Editing a minibinder against an Emcibacter Hpt domain

The target is an Hpt domain-containing protein from Emcibacter.

Target sequence: MSSPLNPVSQAQEAINGLADTYLHWTRSQIKDMFSIIELYEDGRKKFTAGVLEQLYDLSHNIKGMGGSFGYHLMTDVGGSLCSYLRKVDPAETASFKIINAHLKAMDLIISDDITGAGGHAGQKLVAQLKSMVDKSLDGA

Starting binder: MLSREEFLEELRKIMGKKKSKSIQEFIMPMGSTAYDSLEKISPENRPFILYAALLHIFRAVSPDEDEEELREMARELVKIMFAQ

Folding the sequences together gives this model.
Amino acid sequence: MSSPLNPVSQAQEAINGLADTYLHWTRSQIKDMFSIIELYEDGRKKFTAGVLEQLYDLSHNIKGMGGSFGYHLMTDVGGSLCSYLRKVDPAETASFKIINAHLKAMDLIISDDITGAGGHAGQKLVAQLKSMVDKSLDGA
Amino acid sequence: MLSREEFLEELRKIMGKKKSKSIQEFIMPMGSTAYDSLEKISPENRPFILYAALLHIFRAVSPDEDEEELREMARELVKIMFAQ
């Protein structure tokens, strides 16, 4: 017979269990986004506003919830992607390469269970993604 | 105490009508996890544990909502869960 935990500790354990559910949900959303952009990899199709809106909605949810579950690096990567998706115009100019790089970063965070801000390496990754976005939007 | 299915339906009523489809797809697994966590919790502590988990979920999906409204939503669902 185990000793009962105090209510505050039990509440924290319940909340910690939600983080695992966030990981599973997020992994599913990332897979869906990969499936969406796969159709545009060879350049034969161009992104539409509707597709970018769909990607934005998924990314925005992942970004918004990351910090609540201890995945602050995910929030940073999601933020960079959301910024790109909102700013690219017209939608047909959106870059598979840039979106794919963000999704691969998100996938890495989940696969390696990278919590917090990801340290120096994680912040370097964010800077690289933001640089890709900035160069693309500045008319590169 | 409601069954899992009944609890999730009440959670959907409180949250789902006001949230996008993708947010609803997030909330339901979270709600199910919160419900399942109660099985190893003594009955007298279950309302507090469920309240804490629900409030955390609601804060995550509604970062711009007033905190007291989120607390009220969590209290309401806990009341429904353990009524009767």

All structures and changes in binding described here are computed predictions, and none has been confirmed by measurement.

What happens when the first trial changes the binder's phenylalanine 26 to glycine and serine 37 to alanine? Both sit in helix 2, where Phe26 nestles among the target's Tyr22, Trp25, Met65 and Phe69, and Ser37 just grazes its Ala14. The pair is predicted to diminish binding. The variant cannot be placed reliably on the target. Losing a large ring from a hydrophobic pocket is a plausible cause, though the edits are not tested separately.

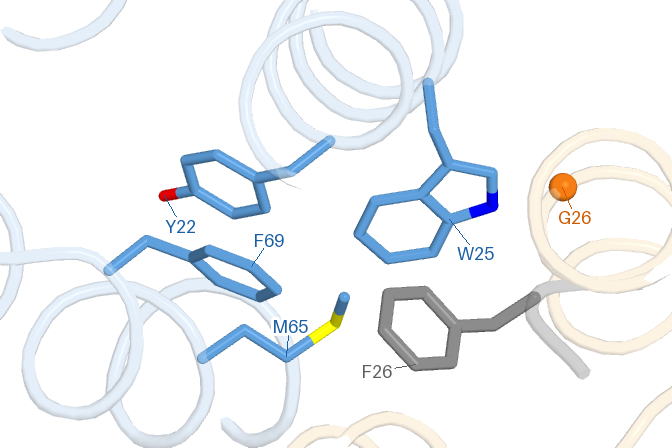
Phenylalanine 26 to glycine beside the target's Tyr22, Trp25, Met65 and Phe69, with the old side chain gray, the new one orange and target residues blue. Dashes in these pictures mark polar contacts in a single prediction; the discussion ignores those that don't recur across predictions.

What about glutamate 25 to aspartate with isoleucine 49 to valine? The binder's Glu25 brushes the target's Trp25, while Ile49, in helix 3, rests against the target's Pro7, Gln10 and Ala11. The prediction is a large gain, and both edits are carried forward. Asp25 stays marginal, and Val49 gives up Pro7. The binder's Ser42 and Asn45 gain hydrogen bonds to the target's Gln10 and Leu5 backbone, respectively. The smaller valine may let this end settle closer, but its share is not isolated.

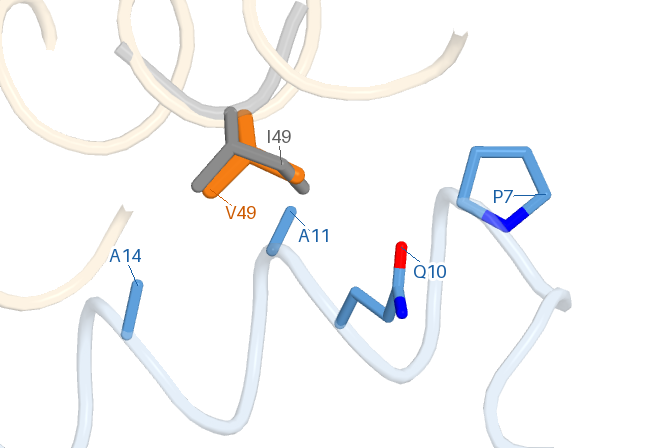
Isoleucine 49 to valine, with the target's Pro7, Gln10, Ala11 and Ala14.

How does phenylalanine 26 to asparagine fare on its own? In the best design so far, this binder ring lies against the target's Trp25, Met65 and Phe69. The modelled interaction gets much weaker. Asn26 reaches only Trp25, and although the binder's Pro29 picks up that residue too, its Met30 loses the target's Leu18 and its Ala60 loses Phe69. A small polar amide probably cannot fill the pocket or support the surrounding contacts.

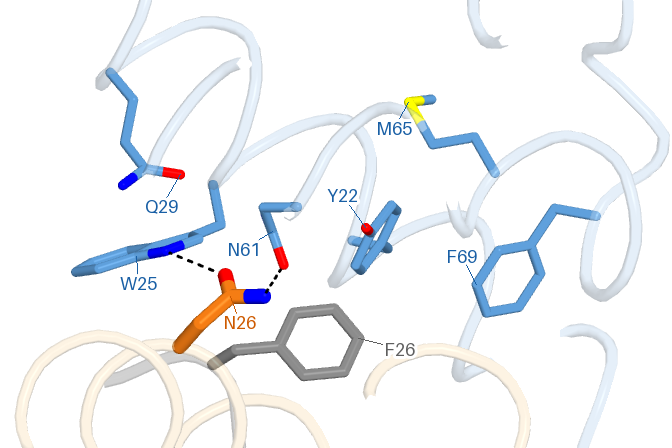
Phenylalanine 26 to asparagine, with the target's Tyr22, Trp25, Met65 and Phe69.

What does asparagine 45 to phenylalanine do? The binder's Asn45, in helix 3, touches the target's Pro7 and hydrogen bonds to its Gln10 and Leu5 backbone. This edit comes out far behind in the prediction, with no dependable binding arrangement. A phenyl ring cannot make those hydrogen bonds and may also be too bulky here.

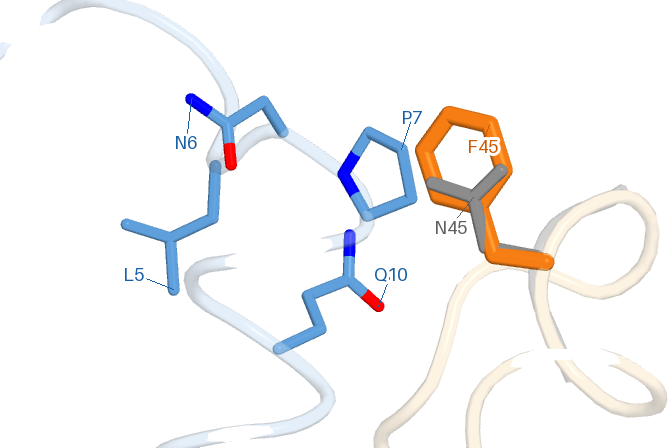
Asparagine 45 to phenylalanine, with the target's Leu5, Asn6, Pro7 and Gln10.

What follows from phenylalanine 26 to valine, alanine 34 to glutamate and isoleucine 41 to histidine? Phe26 occupies its hydrophobic pocket, Ala34 skims the target's Leu18, and Ile41, in a binder loop, leans on the target's Gln10. A large loss is predicted, and the complex has no trustworthy pose. Valine may underfill the pocket, though a new charge near Leu18 or the altered loop could also matter.

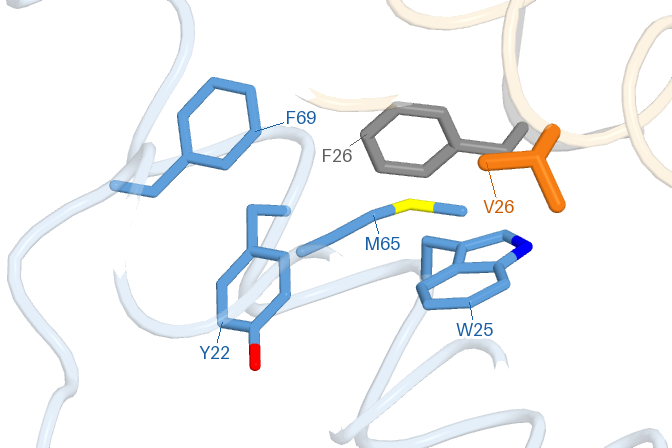
Phenylalanine 26 to valine, overlaid on the earlier design's pose with the target's Tyr22, Trp25, Met65 and Phe69.

How about serine 37 to valine, asparagine 45 to histidine and histidine 56 to proline? Ser37 grazes the target's Ala14, and Asn45 bonds to its Leu5 and Gln10. The binder's His56, in helix 3, contacts the target's Ile15 and Phe69 and hydrogen bonds to its Ser68 backbone. The combination is computed to be strongly unfavorable. Val37 meets Ala14 more fully and His45 preserves the hydrogen bonds, but Pro56 loses Ile15. The binder's Met30, Ser42 and Ala60 also lose contacts, although Ala60 finds the target's Met65. Proline distorting the helix is a reasonable suspect.

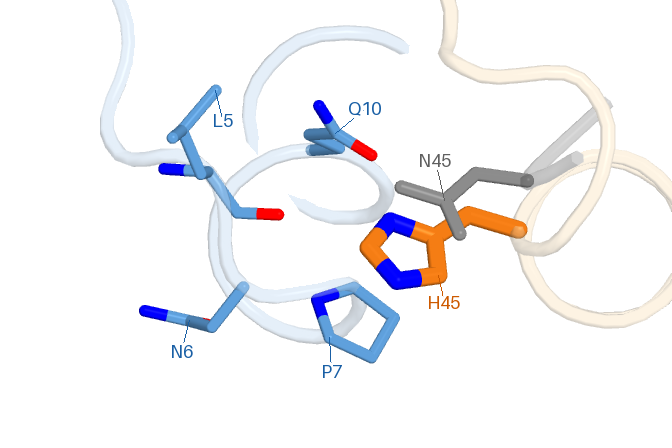
Asparagine 45 to histidine, with the target's Leu5, Asn6, Pro7 and Gln10.

What is the effect of proline 29 to methionine? The binder's Pro29, in helix 2, makes only glancing contact with the target's Thr21. The edit is predicted to boost binding and joins the best design so far. Met29 lies against the target's Thr21 and Trp25, the binder's Ser22 gains hydrogen bonds to Trp25 and Gln29, and Phe26 regains the target's Tyr22. The longer hydrophobic side chain probably covers more surface, and removing proline may relax the helix.

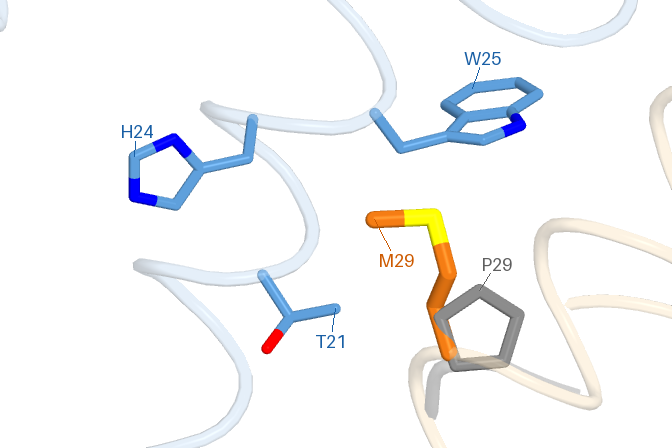
Proline 29 to methionine, with the target's Thr21, His24 and Trp25.

Where do methionine 30 to glutamine and serine 42 to aspartate lead? The binder's Met30, in helix 2, spans the target's Leu18, Thr21, Tyr22 and Phe69, and the loop residue Ser42 hydrogen bonds to the target's Gln10. The modelled interaction gets weaker. Gln30 adds hydrogen bonds to Thr21 and the Leu18 backbone but loses Tyr22, while Asp42 only brushes Gln10 and its neighbors. The new bonds may not repay the cost of burying a polar group.

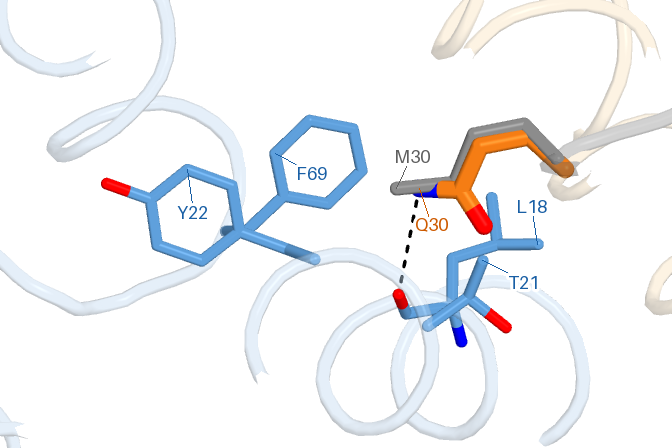
Methionine 30 to glutamine, with the target's Leu18, Thr21, Tyr22 and Phe69.

And serine 42 to aspartate paired with histidine 56 to leucine? Ser42 bonds to the target's Gln10, while His56 touches its Ile15 and Phe69 and bonds to its Ser68 backbone. This variant comes out behind in the prediction. Asp42 does hydrogen bond to Gln10 here, and the binder's Ser37 moves against the target's Ala14. Leu56 contacts Ile15, Ser68 and Phe69 without the hydrogen bond. That missing bond may matter, but so may the aspartate shared with the previous trial.

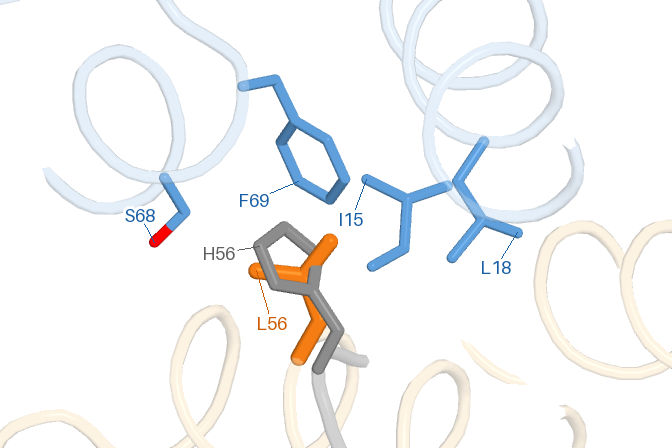
Histidine 56 to leucine, with the target's Ile15, Leu18, Ser68 and Phe69.

What comes of methionine 29 to glutamate and phenylalanine 48 to leucine? The binder's Met29 rests on the target's Thr21 and Trp25, and Phe48, in helix 3, covers the target's Pro7, Val8 and Ala11. Together they are predicted to diminish binding sharply. Glu29 merely skims the target's Thr21 and His24, and Leu48 keeps only Pro7. Hydrophobic coverage shrinks at both sites, which likely explains the loss.

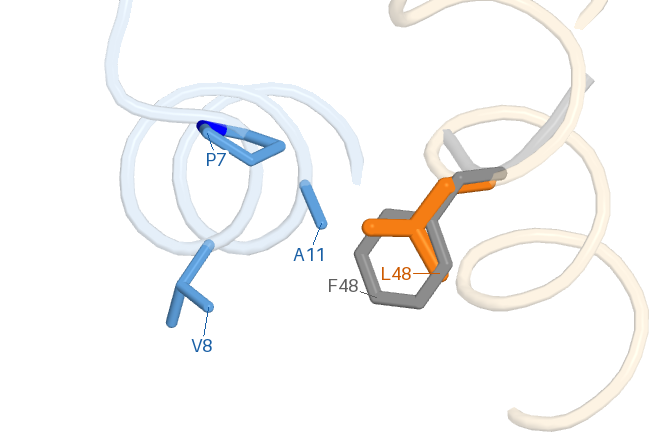
Phenylalanine 48 to leucine, with the target's Pro7, Val8 and Ala11.

How do serine 37 to asparagine, phenylalanine 48 to leucine and valine 49 to isoleucine work together? Ser37 grazes the target's Ala14, Phe48 covers its Pro7, Val8 and Ala11, and Val49 meets its Gln10 and Ala11. The result is a large predicted loss. Asn37 brushes the target's Gly17, Leu48 has no lasting contact, Ile49 holds only Ala11, and the binder's Asn45 slips off Pro7. Helix 3 seems to fit less closely with this redistribution of bulk.

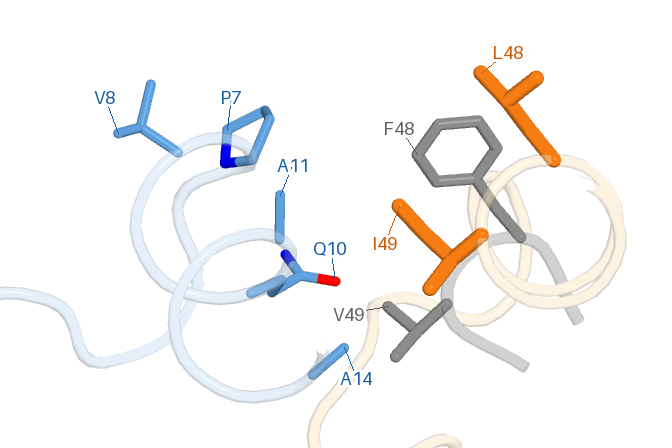
Valine 49 to isoleucine and phenylalanine 48 to leucine, with the target's Pro7, Val8, Gln10 and Ala11.

What if the edits are isoleucine 41 to valine, serine 42 to leucine and alanine 60 to lysine? The binder's Ile41 and Ser42 both engage the target's Gln10, and Ala60, in helix 3, sits against the target's Phe69. The modelled interaction becomes far weaker. Val41 keeps Gln10, and Leu42 bonds to it through the backbone. Lys60 hydrogen bonds to the target's Ser68, while the binder's His56 loses both its bond there and its Phe69 contact. Met30 also loses the target's Tyr22. Despite added contacts from the binder's Ile23, Phe26 and Ser37, the long lysine may be crowding out a better arrangement.

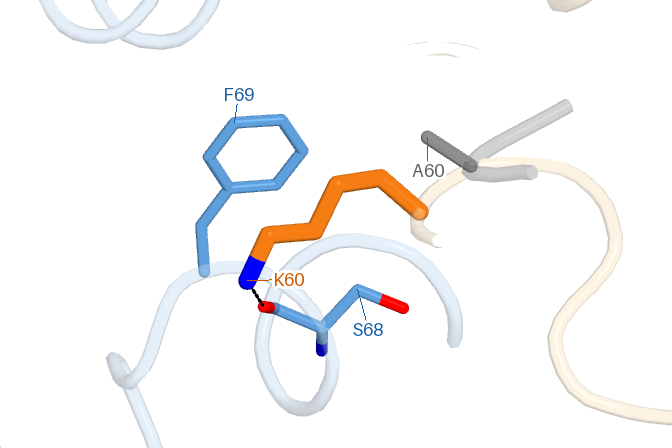
Alanine 60 to lysine, with the target's Ser68 and Phe69.

What do phenylalanine 26 to tyrosine, methionine 30 to glutamine and valine 49 to methionine produce? The binder's Phe26 and Met30 share the surface around the target's Tyr22 and Phe69, while Val49 meets its Gln10 and Ala11. The set is computed to be highly unfavorable, and no credible pose emerges. Added polarity in the hydrophobic patch or added length at position 49 could be responsible.

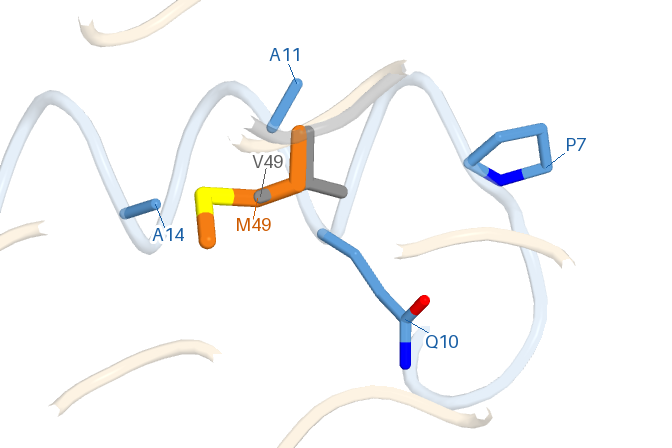
Valine 49 to methionine, overlaid on the earlier design's pose with the target's Pro7, Gln10, Ala11 and Ala14.

How does the binder respond to isoleucine 23 to threonine and phenylalanine 48 to tyrosine? Ile23, in helix 2, touches the target's Asn61 and Met65, and Phe48 covers its Pro7, Val8 and Ala11. The pair falls behind in the prediction. Thr23 hydrogen bonds to Asn61 but loses Met65, while Tyr48 retains the ring's contacts. Reduced hydrophobic contact at position 23 may be the cost, though tyrosine's hydroxyl cannot be ruled out.

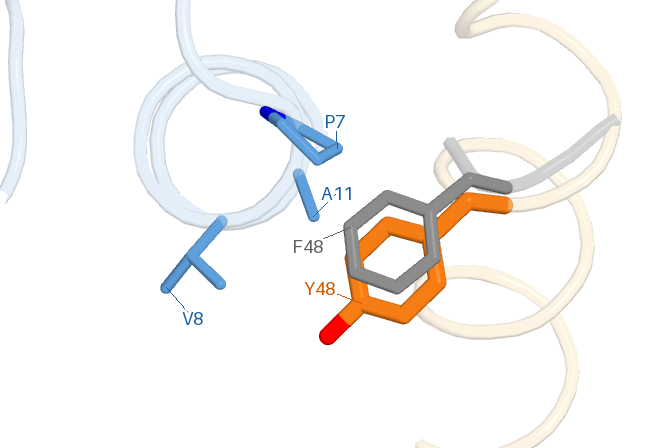
Phenylalanine 48 to tyrosine, with the target's Pro7, Val8 and Ala11.

What about serine 22 to arginine, aspartate 25 to glutamate and glutamate 69 to alanine? The binder's Ser22, in helix 2, hydrogen bonds to the target's Trp25 and Gln29. Neither its Asp25 nor its Glu69, in helix 4, has a steady target contact. This trial comes out ahead in the prediction, and all three edits are kept. Arg22 preserves those bonds, forms a salt bridge with the target's Asp32 and reaches its Leu58. The restored Glu25 lies against the target's Trp25, while Ala69 stays out of contact. Arginine's reach and charge offer a likely explanation, though no trial isolates it.

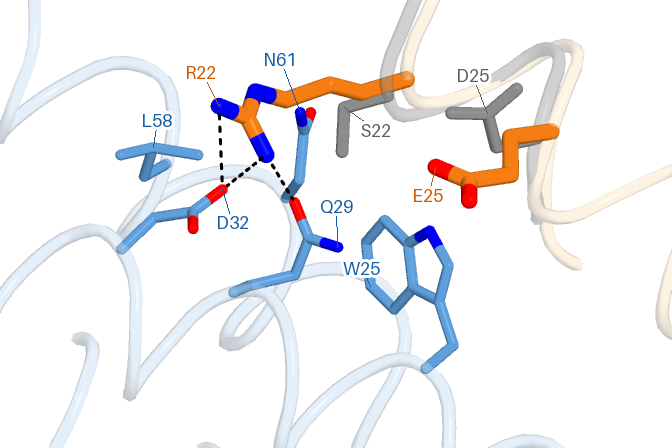
Serine 22 to arginine and aspartate 25 to glutamate, with the target's Trp25, Gln29, Asp32 and Leu58.

What does isoleucine 23 to leucine change? The binder's Ile23 now rests against the target's Trp25 and Asn61. The edit is predicted to diminish binding. Leu23 contacts the target's Met65 instead, and the binder's Glu25 loses the target's Trp25. Since the two side chains are the same size, isoleucine's branching probably fits better.

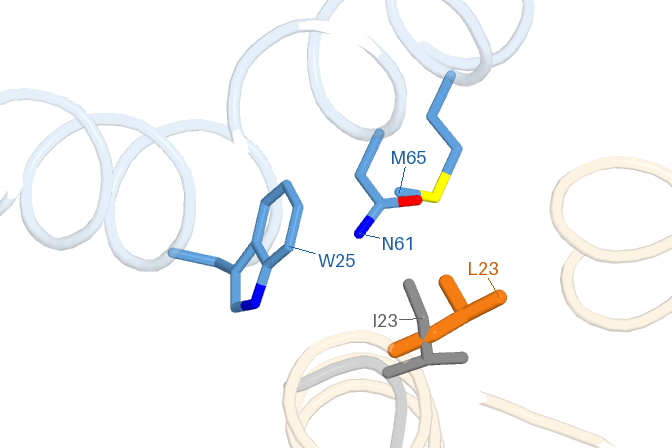
Isoleucine 23 to leucine, with the target's Trp25, Asn61 and Met65.

The best design overall carries Arg22, Met29, Val49 and Ala69, with position 25 back at glutamate. It is predicted to bind far better than the starting design, with a confidently modelled interface.

Final binder: MLSREEFLEELRKIMGKKKSKRIQEFIMMMGSTAYDSLEKISPENRPFVLYAALLHIFRAVSPDEDEEALREMARELVKIMFAQ

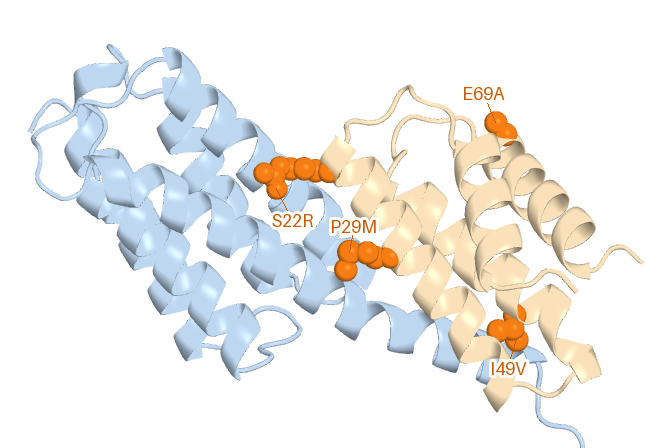
The whole final complex, with the target pale blue, the binder pale orange and side chains that differ from the start as orange spheres.

So what does this target want from a binder? The predictions favor hydrophobic coverage of the target's Leu18, Thr21, Tyr22, Trp25, Met65 and Phe69, supplied by the binder's Phe26, Met29 and Met30, with Ile23 alongside. The binder's Thr33 and Ile57 keep their contacts with Leu18 but are untested. Near the target's Pro7 and Ala11, the favored pairing is a phenyl ring at binder position 48 and a compact valine at 49.

Around these patches, the predictions favor well-placed polar groups: the binder's Asn45 and Ser42 by the target's Leu5 and Gln10, His56 by the target's Ser68, and Arg22 by the target's Asp32, with binder position 60 kept small. The single-edit evidence supports Ile23, Phe26, Met29 and Asn45, while the other preferences rest on combined edits. The predictions argue against shrinking the aromatic anchors, putting polar groups into the hydrophobic patch, placing proline within the contact helices, and giving up hydrogen bonds for hydrophobic bulk.